The target is a DUF5405 domain-containing protein from Buttiauxella.

Target sequence: MSNRRIIVKNWYAVSKLNGSFVLADVKHDKDTGAVSYPTVAIYSSELKLISDLINLMVKRAIFLKRVNNANELLKEINHCGELCQTAMNKINNIEG

Starting nanobody, numbered sequentially along its chain: EVQLVESGGGLVQAGGSLRLSCVASGISYDFEVAAWYRQPPGNERDWVATILDDELYYADSVKGRFTVSRDNAKNTLYLQMNSLEPEDTATYYCWDDIDDIWGQGTLVTVSS

This is the structural model for those sequences.
């Protein structure tokens, strides 16, 4: 395995490259089936990546009307945190 | 190393059904982003269906007739093909994004 991307909520992908963390969008071309991962940001810190990723996922959930009140927001934040933890565990345990 | 092995192809009459399987060996990770492609005789490889985490995508030519699914306990990706047409005749390939790998292909022939 040369490069591994971890998919988060089918919206974002995270990977590690040269000691940095890469956050990407996930795009699927509905005509050709091609999947691409345009870079959103690169971080030197796992903490900064997780912070931004949770914020992005929560904002998108609100935009998509999957979160409509404070109780749902708190549950979504916790869920996103769990997804980020799982993704970081996978990235940190990748064998090359 | 990871290998993908397709099976389930064969000869079937138009209107019939087949289920294709793609088994991953050596993978410690689930199928997250995977797809089926097909190559009709003498033609380029065409996209058929994609599974992307929890979302499913289909080419217009197979929508409503084909269903992609997975069974992660068995490291297997499936393609259920119903209402087959002669135009579905092709070698079907399974693709996995993690290692950008392809299977060897399984031939599906649909007779009129």

All structures and binding outcomes described here are computed rather than measured.

## Step 1: Leu52Thr

For the Leu52Thr variant, we expect far weaker binding than for the starting nanobody, which remains the working design. Leu52, in CDR2, rests against target Asn10 and Val26, whereas the variant cannot be placed reliably on the target. Threonine is probably too short and polar to cover this patch.

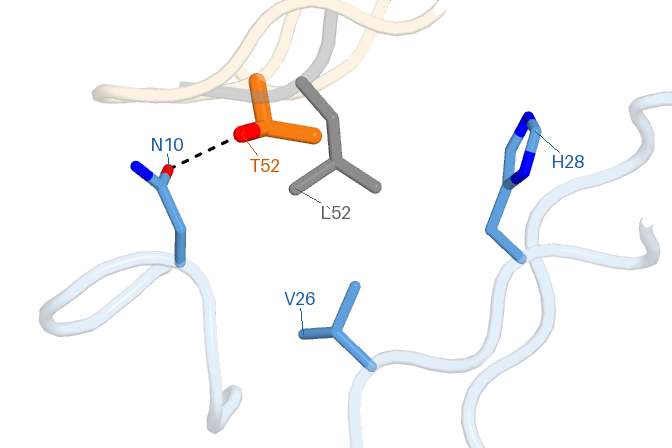
Leu52Thr, with the old side chain in gray, the new one in orange, and target Asn10, Val26 and His28 in blue. Dashes in these pictures mark polar contacts in a single prediction; the text goes by what most predictions agree on, which may be fewer bonds.

## Step 2: Ile98Leu

The predicted effect of Ile98Leu on binding is neutral, and isoleucine stays. In CDR3, Ile98 only grazes target Arg4. Leucine lies more fully against it, without evident benefit.

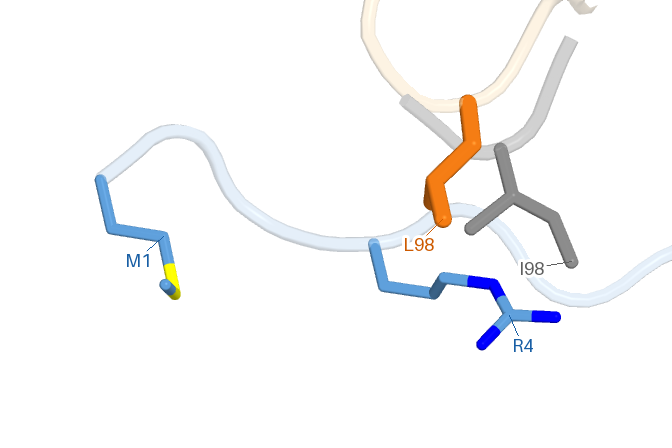
Ile98Leu with target Met1 and Arg4.

## Step 3: Asp97Gly

For Asp97Gly, the prediction is better binding, and the variant becomes the working design. In CDR3, Asp97 forms a salt bridge with target Arg5 and both touches and hydrogen-bonds to target Tyr37. Glycine instead bonds to that tyrosine through its backbone.

Elsewhere, the nanobody's own Tyr37 gains a hydrogen bond to the backbone of target Gly33, Ile98 meets target Ile7, and Asp99 pairs with target Arg4. Removing the side chain may let the loop settle into a fit worth more than the lost salt bridge.

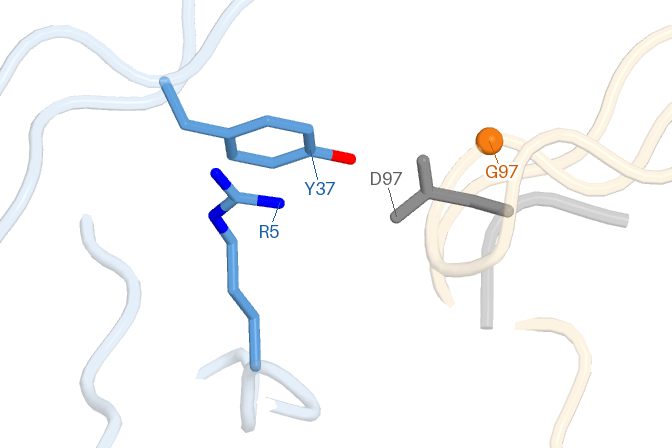
Asp97Gly with target Arg5 and Tyr37.

## Step 4: Tyr29Asn/Ile98Ser

Tyr29Asn/Ile98Ser weakens predicted binding and is not kept. Position 29, in CDR1, hardly reaches target Arg4 with either residue. Ser98 trades isoleucine's packing against target Arg4 and Ile7 for a backbone-to-backbone hydrogen bond with target Arg5, while the backbone of nanobody Ser28 gains a bond to Arg4. Lost nonpolar contact is a plausible cause, although the two substitutions are not separated.

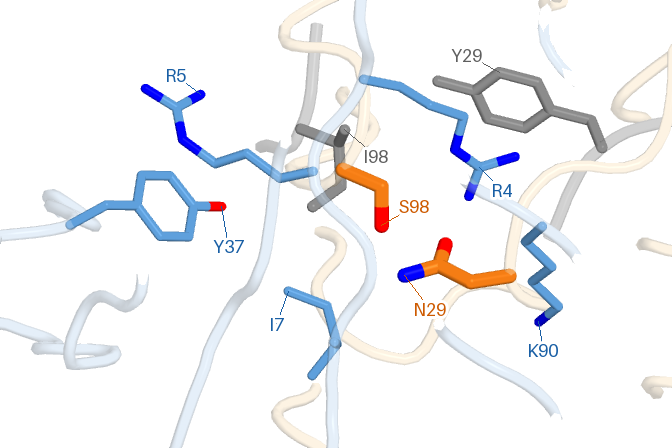
Tyr29Asn/Ile98Ser with target Arg4, Arg5, Ile7, Tyr37 and Lys90.

## Step 5: Leu52Ile

With Leu52Ile, we expect stronger binding than the working design's, and the substitution is carried forward. Both isomers contact target Asn10, Val26 and His28. Nanobody Tyr57 gains a hydrogen bond to Asn10, while nanobody Asp53 and Glu55 lose theirs to that residue. Isoleucine keeps the hydrophobic bulk but branches nearer the backbone, which may fit better; the contacts alone do not settle this.

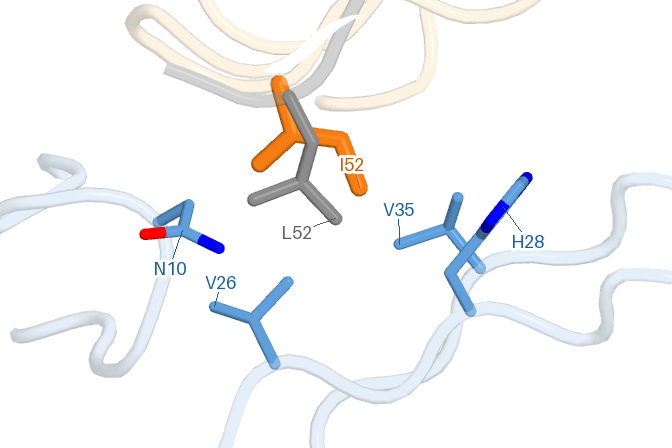
Leu52Ile with target Asn10, Val26, His28 and Val35.

## Step 6: Asp53Ser

Judged against the working design, the modelled effect of Asp53Ser is neutral, so aspartate stays. This CDR2 residue lies against target Lys9 and Asn10, and serine retains only Asn10. The lysine contact appears to contribute little.

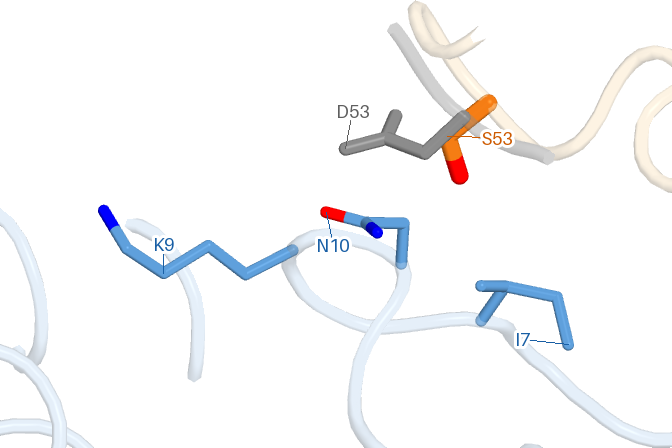
Asp53Ser with target Ile7, Lys9 and Asn10.

## Step 7: Thr50His/Ile98Tyr

The prediction for Thr50His/Ile98Tyr is far worse binding, and neither substitution is kept. Thr50, in CDR2, touches and hydrogen-bonds to target His28, while Ile98 lies against target Arg4 and Ile7. The variant yields no dependable bound arrangement. Either ring could crowd the interface, but their effects cannot be told apart.

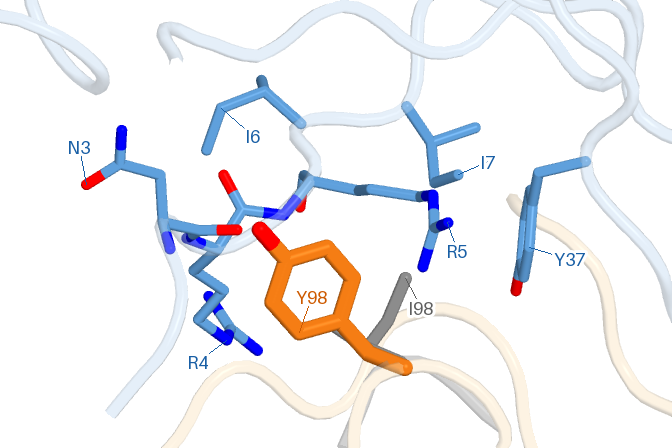
Ile98Tyr, with the variant superimposed on the earlier design's pose, beside target Asn3 through Ile7 and Tyr37.

## Step 8: Ile52Tyr

Ile52Tyr greatly weakens predicted binding and is discarded. Isoleucine fits against target Asn10, Val26 and His28, whereas tyrosine gives no convincing complex. Together with the threonine result, this suggests a site suited to a medium-sized aliphatic side chain.

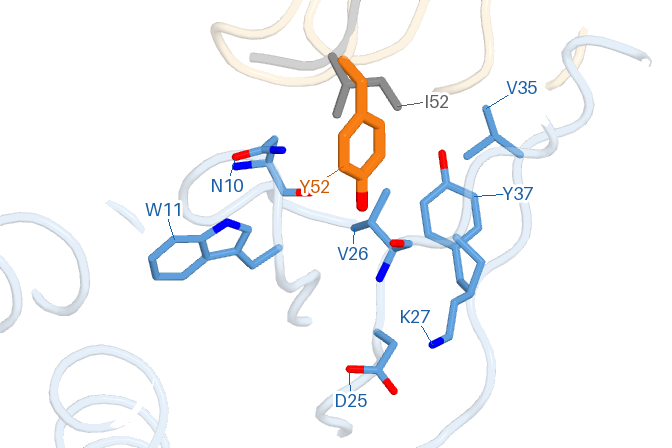
Ile52Tyr, superimposed on the earlier design's pose, with nearby target residues including Asn10, Trp11, Val26 and Val35.

## Step 9: Asp99Gln

We expect the Asp99Gln variant to bind more weakly than the working design, which keeps aspartate. Asp99, in CDR3, forms a salt bridge with target Arg4, while glutamine makes no lasting contact. The negative charge probably matters, since a neutral amide does not preserve the interaction.

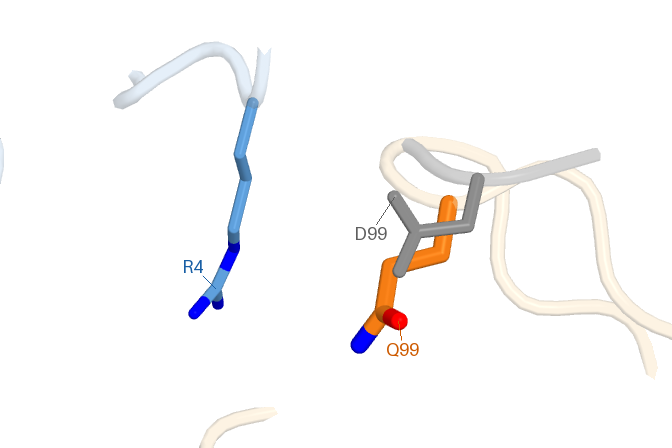
Asp99Gln with target Arg4.

## Step 10: Thr50Gln

The computed effect of Thr50Gln is a large reduction in binding, and threonine is retained. Thr50 both packs against and hydrogen-bonds to target His28; with glutamine, no reliable binding mode emerges. Glutamine can also form hydrogen bonds, so its greater length is the likelier problem.

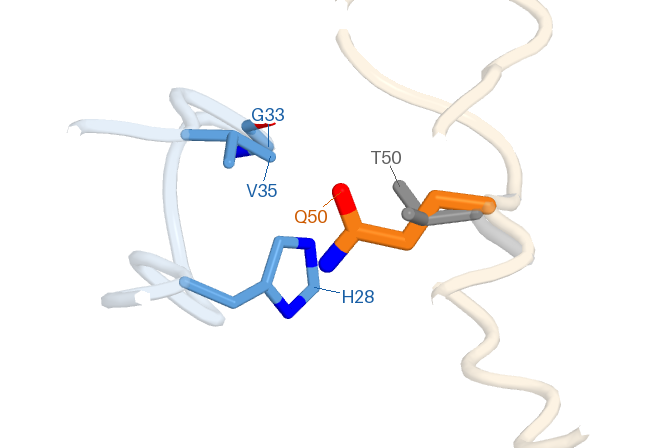
Thr50Gln, superimposed on the earlier design's pose, with target His28, Gly33 and Val35.

## Step 11: Asp53Trp

For Asp53Trp, the prediction is no appreciable difference, and the working design stands. Tryptophan extends the contact from target Lys9 and Asn10 to Ile7 and Val8, but nanobody Tyr57 loses its hydrogen bond to Asn10. These changes may cancel or, as serine also suggests, position 53 may simply be permissive.

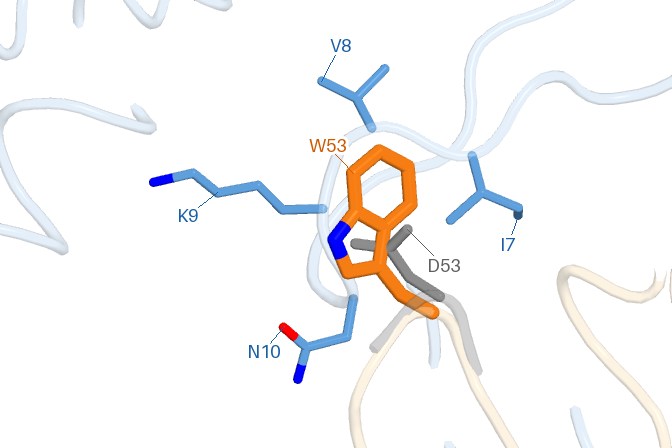
Asp53Trp with target Ile7, Val8, Lys9 and Asn10.

## Step 12: Tyr29Phe/Trp95Gln

Tyr29Phe/Trp95Gln strengthens predicted binding, and both substitutions enter the working design. Phe29 lies against target Arg4, which tyrosine only brushes. In CDR3, Trp95 contacts target Val35, whereas Gln95 has no persistent target partner. Nanobody Asp96 also gains a salt bridge with Arg4, and Ile98 gains contact with target Arg5. A closer fit around these arginines may outweigh the lost tryptophan contact, but neither substitution can be credited alone.

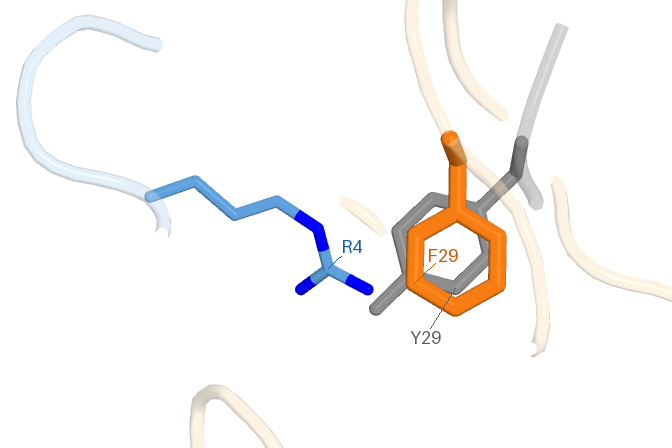
Tyr29Phe with target Arg4.

## Step 13: Asp30Phe/Gly97Asn

For Asp30Phe/Gly97Asn, we expect much weaker binding than the working design's, and the pair is dropped. In CDR1, Asp30 makes a backbone hydrogen bond to target Arg4 and a salt bridge with target Lys90; phenylalanine keeps neither, although nanobody Glu32 takes up Lys90. Asn97 touches target Val35 and Tyr37 and hydrogen-bonds to the latter, replacing glycine's backbone bond. The nanobody's Tyr37 loses its bond to the backbone of target Thr32. Lost CDR1 contacts, crowding at position 97, or both could be responsible.

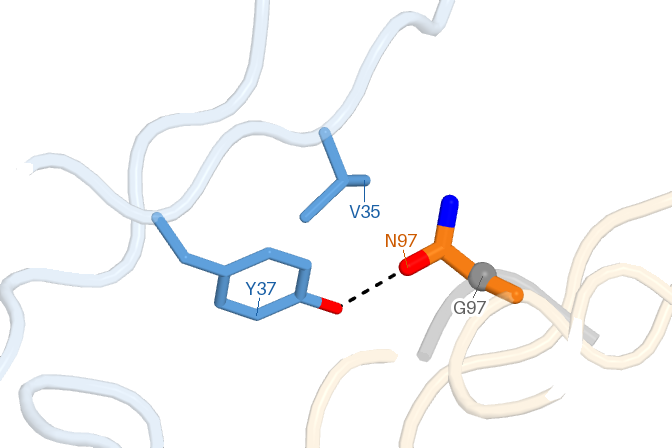
Gly97Asn with target Val35 and Tyr37.

## Step 14: Gly97Arg

The predicted effect of Gly97Arg is a large loss of binding, so glycine stays. Arginine keeps the backbone hydrogen bond to target Tyr37 and adds contact with target Ala34 and Val35, so the contacts do not explain the loss. The loop may need glycine's small size or flexibility, and a positive charge may be unwelcome near the target's arginines.

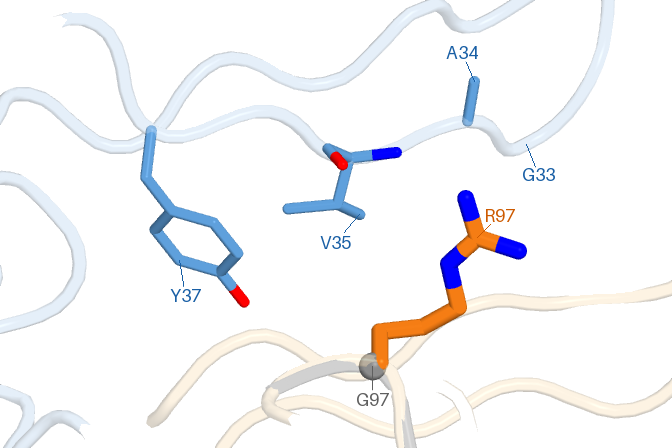
Gly97Arg with target Gly33, Ala34, Val35 and Tyr37.

## Step 15: Asp30Asn

The prediction for Asp30Asn is essentially no difference, and it is not adopted. Asparagine preserves the backbone hydrogen bond to target Arg4 but loses the salt bridge with target Lys90, which therefore seems dispensable.

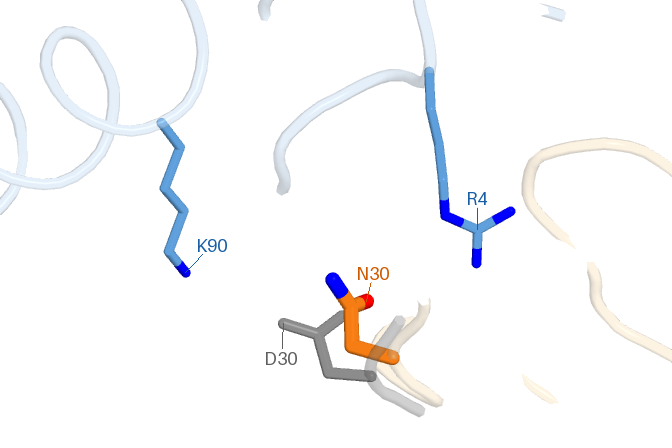
Asp30Asn with target Arg4 and Lys90.

## Step 16: Glu55Met

Glu55Met leaves predicted binding about the same, and glutamate remains. Both side chains at this CDR2 position rest against target Asn10, suggesting that the contact does not depend on charge.

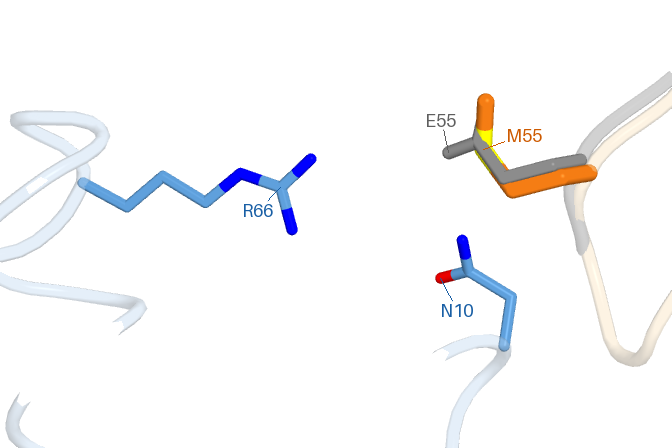
Glu55Met with target Asn10 and Arg66.

## Final design and target preferences

The best design carries Tyr29Phe/Leu52Ile/Trp95Gln/Asp97Gly. It is predicted to bind far better than the starting nanobody, and its interface is modelled with confidence.

Final sequence: EVQLVESGGGLVQAGGSLRLSCVASGISFDFEVAAWYRQPPGNERDWVATIIDDELYYADSVKGRFTVSRDNAKNTLYLQMNSLEPEDTATYYCQDGIDDIWGQGTLVTVSS

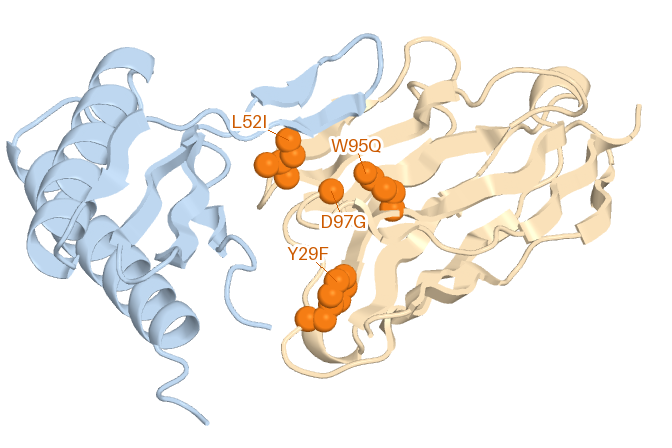
The final complex, with the target in pale blue, the nanobody in pale orange, and side chains that differ from the start as orange spheres.

In CDR2, the predictions favor a close steric fit: small, hydrogen-bonding Thr50 against target His28, and aliphatic Ile52 against target Asn10, Val26 and His28. Nanobody Val33, Tyr37, Trp47 and Tyr57 also line the interface, but their importance is untested.

Around target Arg4, Arg5 and Ile7, the predictions favor acidic and nonpolar side chains together. Nanobody Asp96 and Asp99 pair with Arg4, while Ile98 and Phe29 supply packing, although Phe29 is supported only in combination with Gln95. Glycine is the preferred residue among those tried at position 97, where the backbone bonds to target Tyr37.

The substitutions to avoid, by these predictions, are a longer side chain at nanobody position 50, a small polar or bulky aromatic one at 52, a restored side chain at 97, and loss of the charge at 99. Positions 53 and 55 tolerate the replacements tried, as position 30 does asparagine, but none of these improves predicted binding.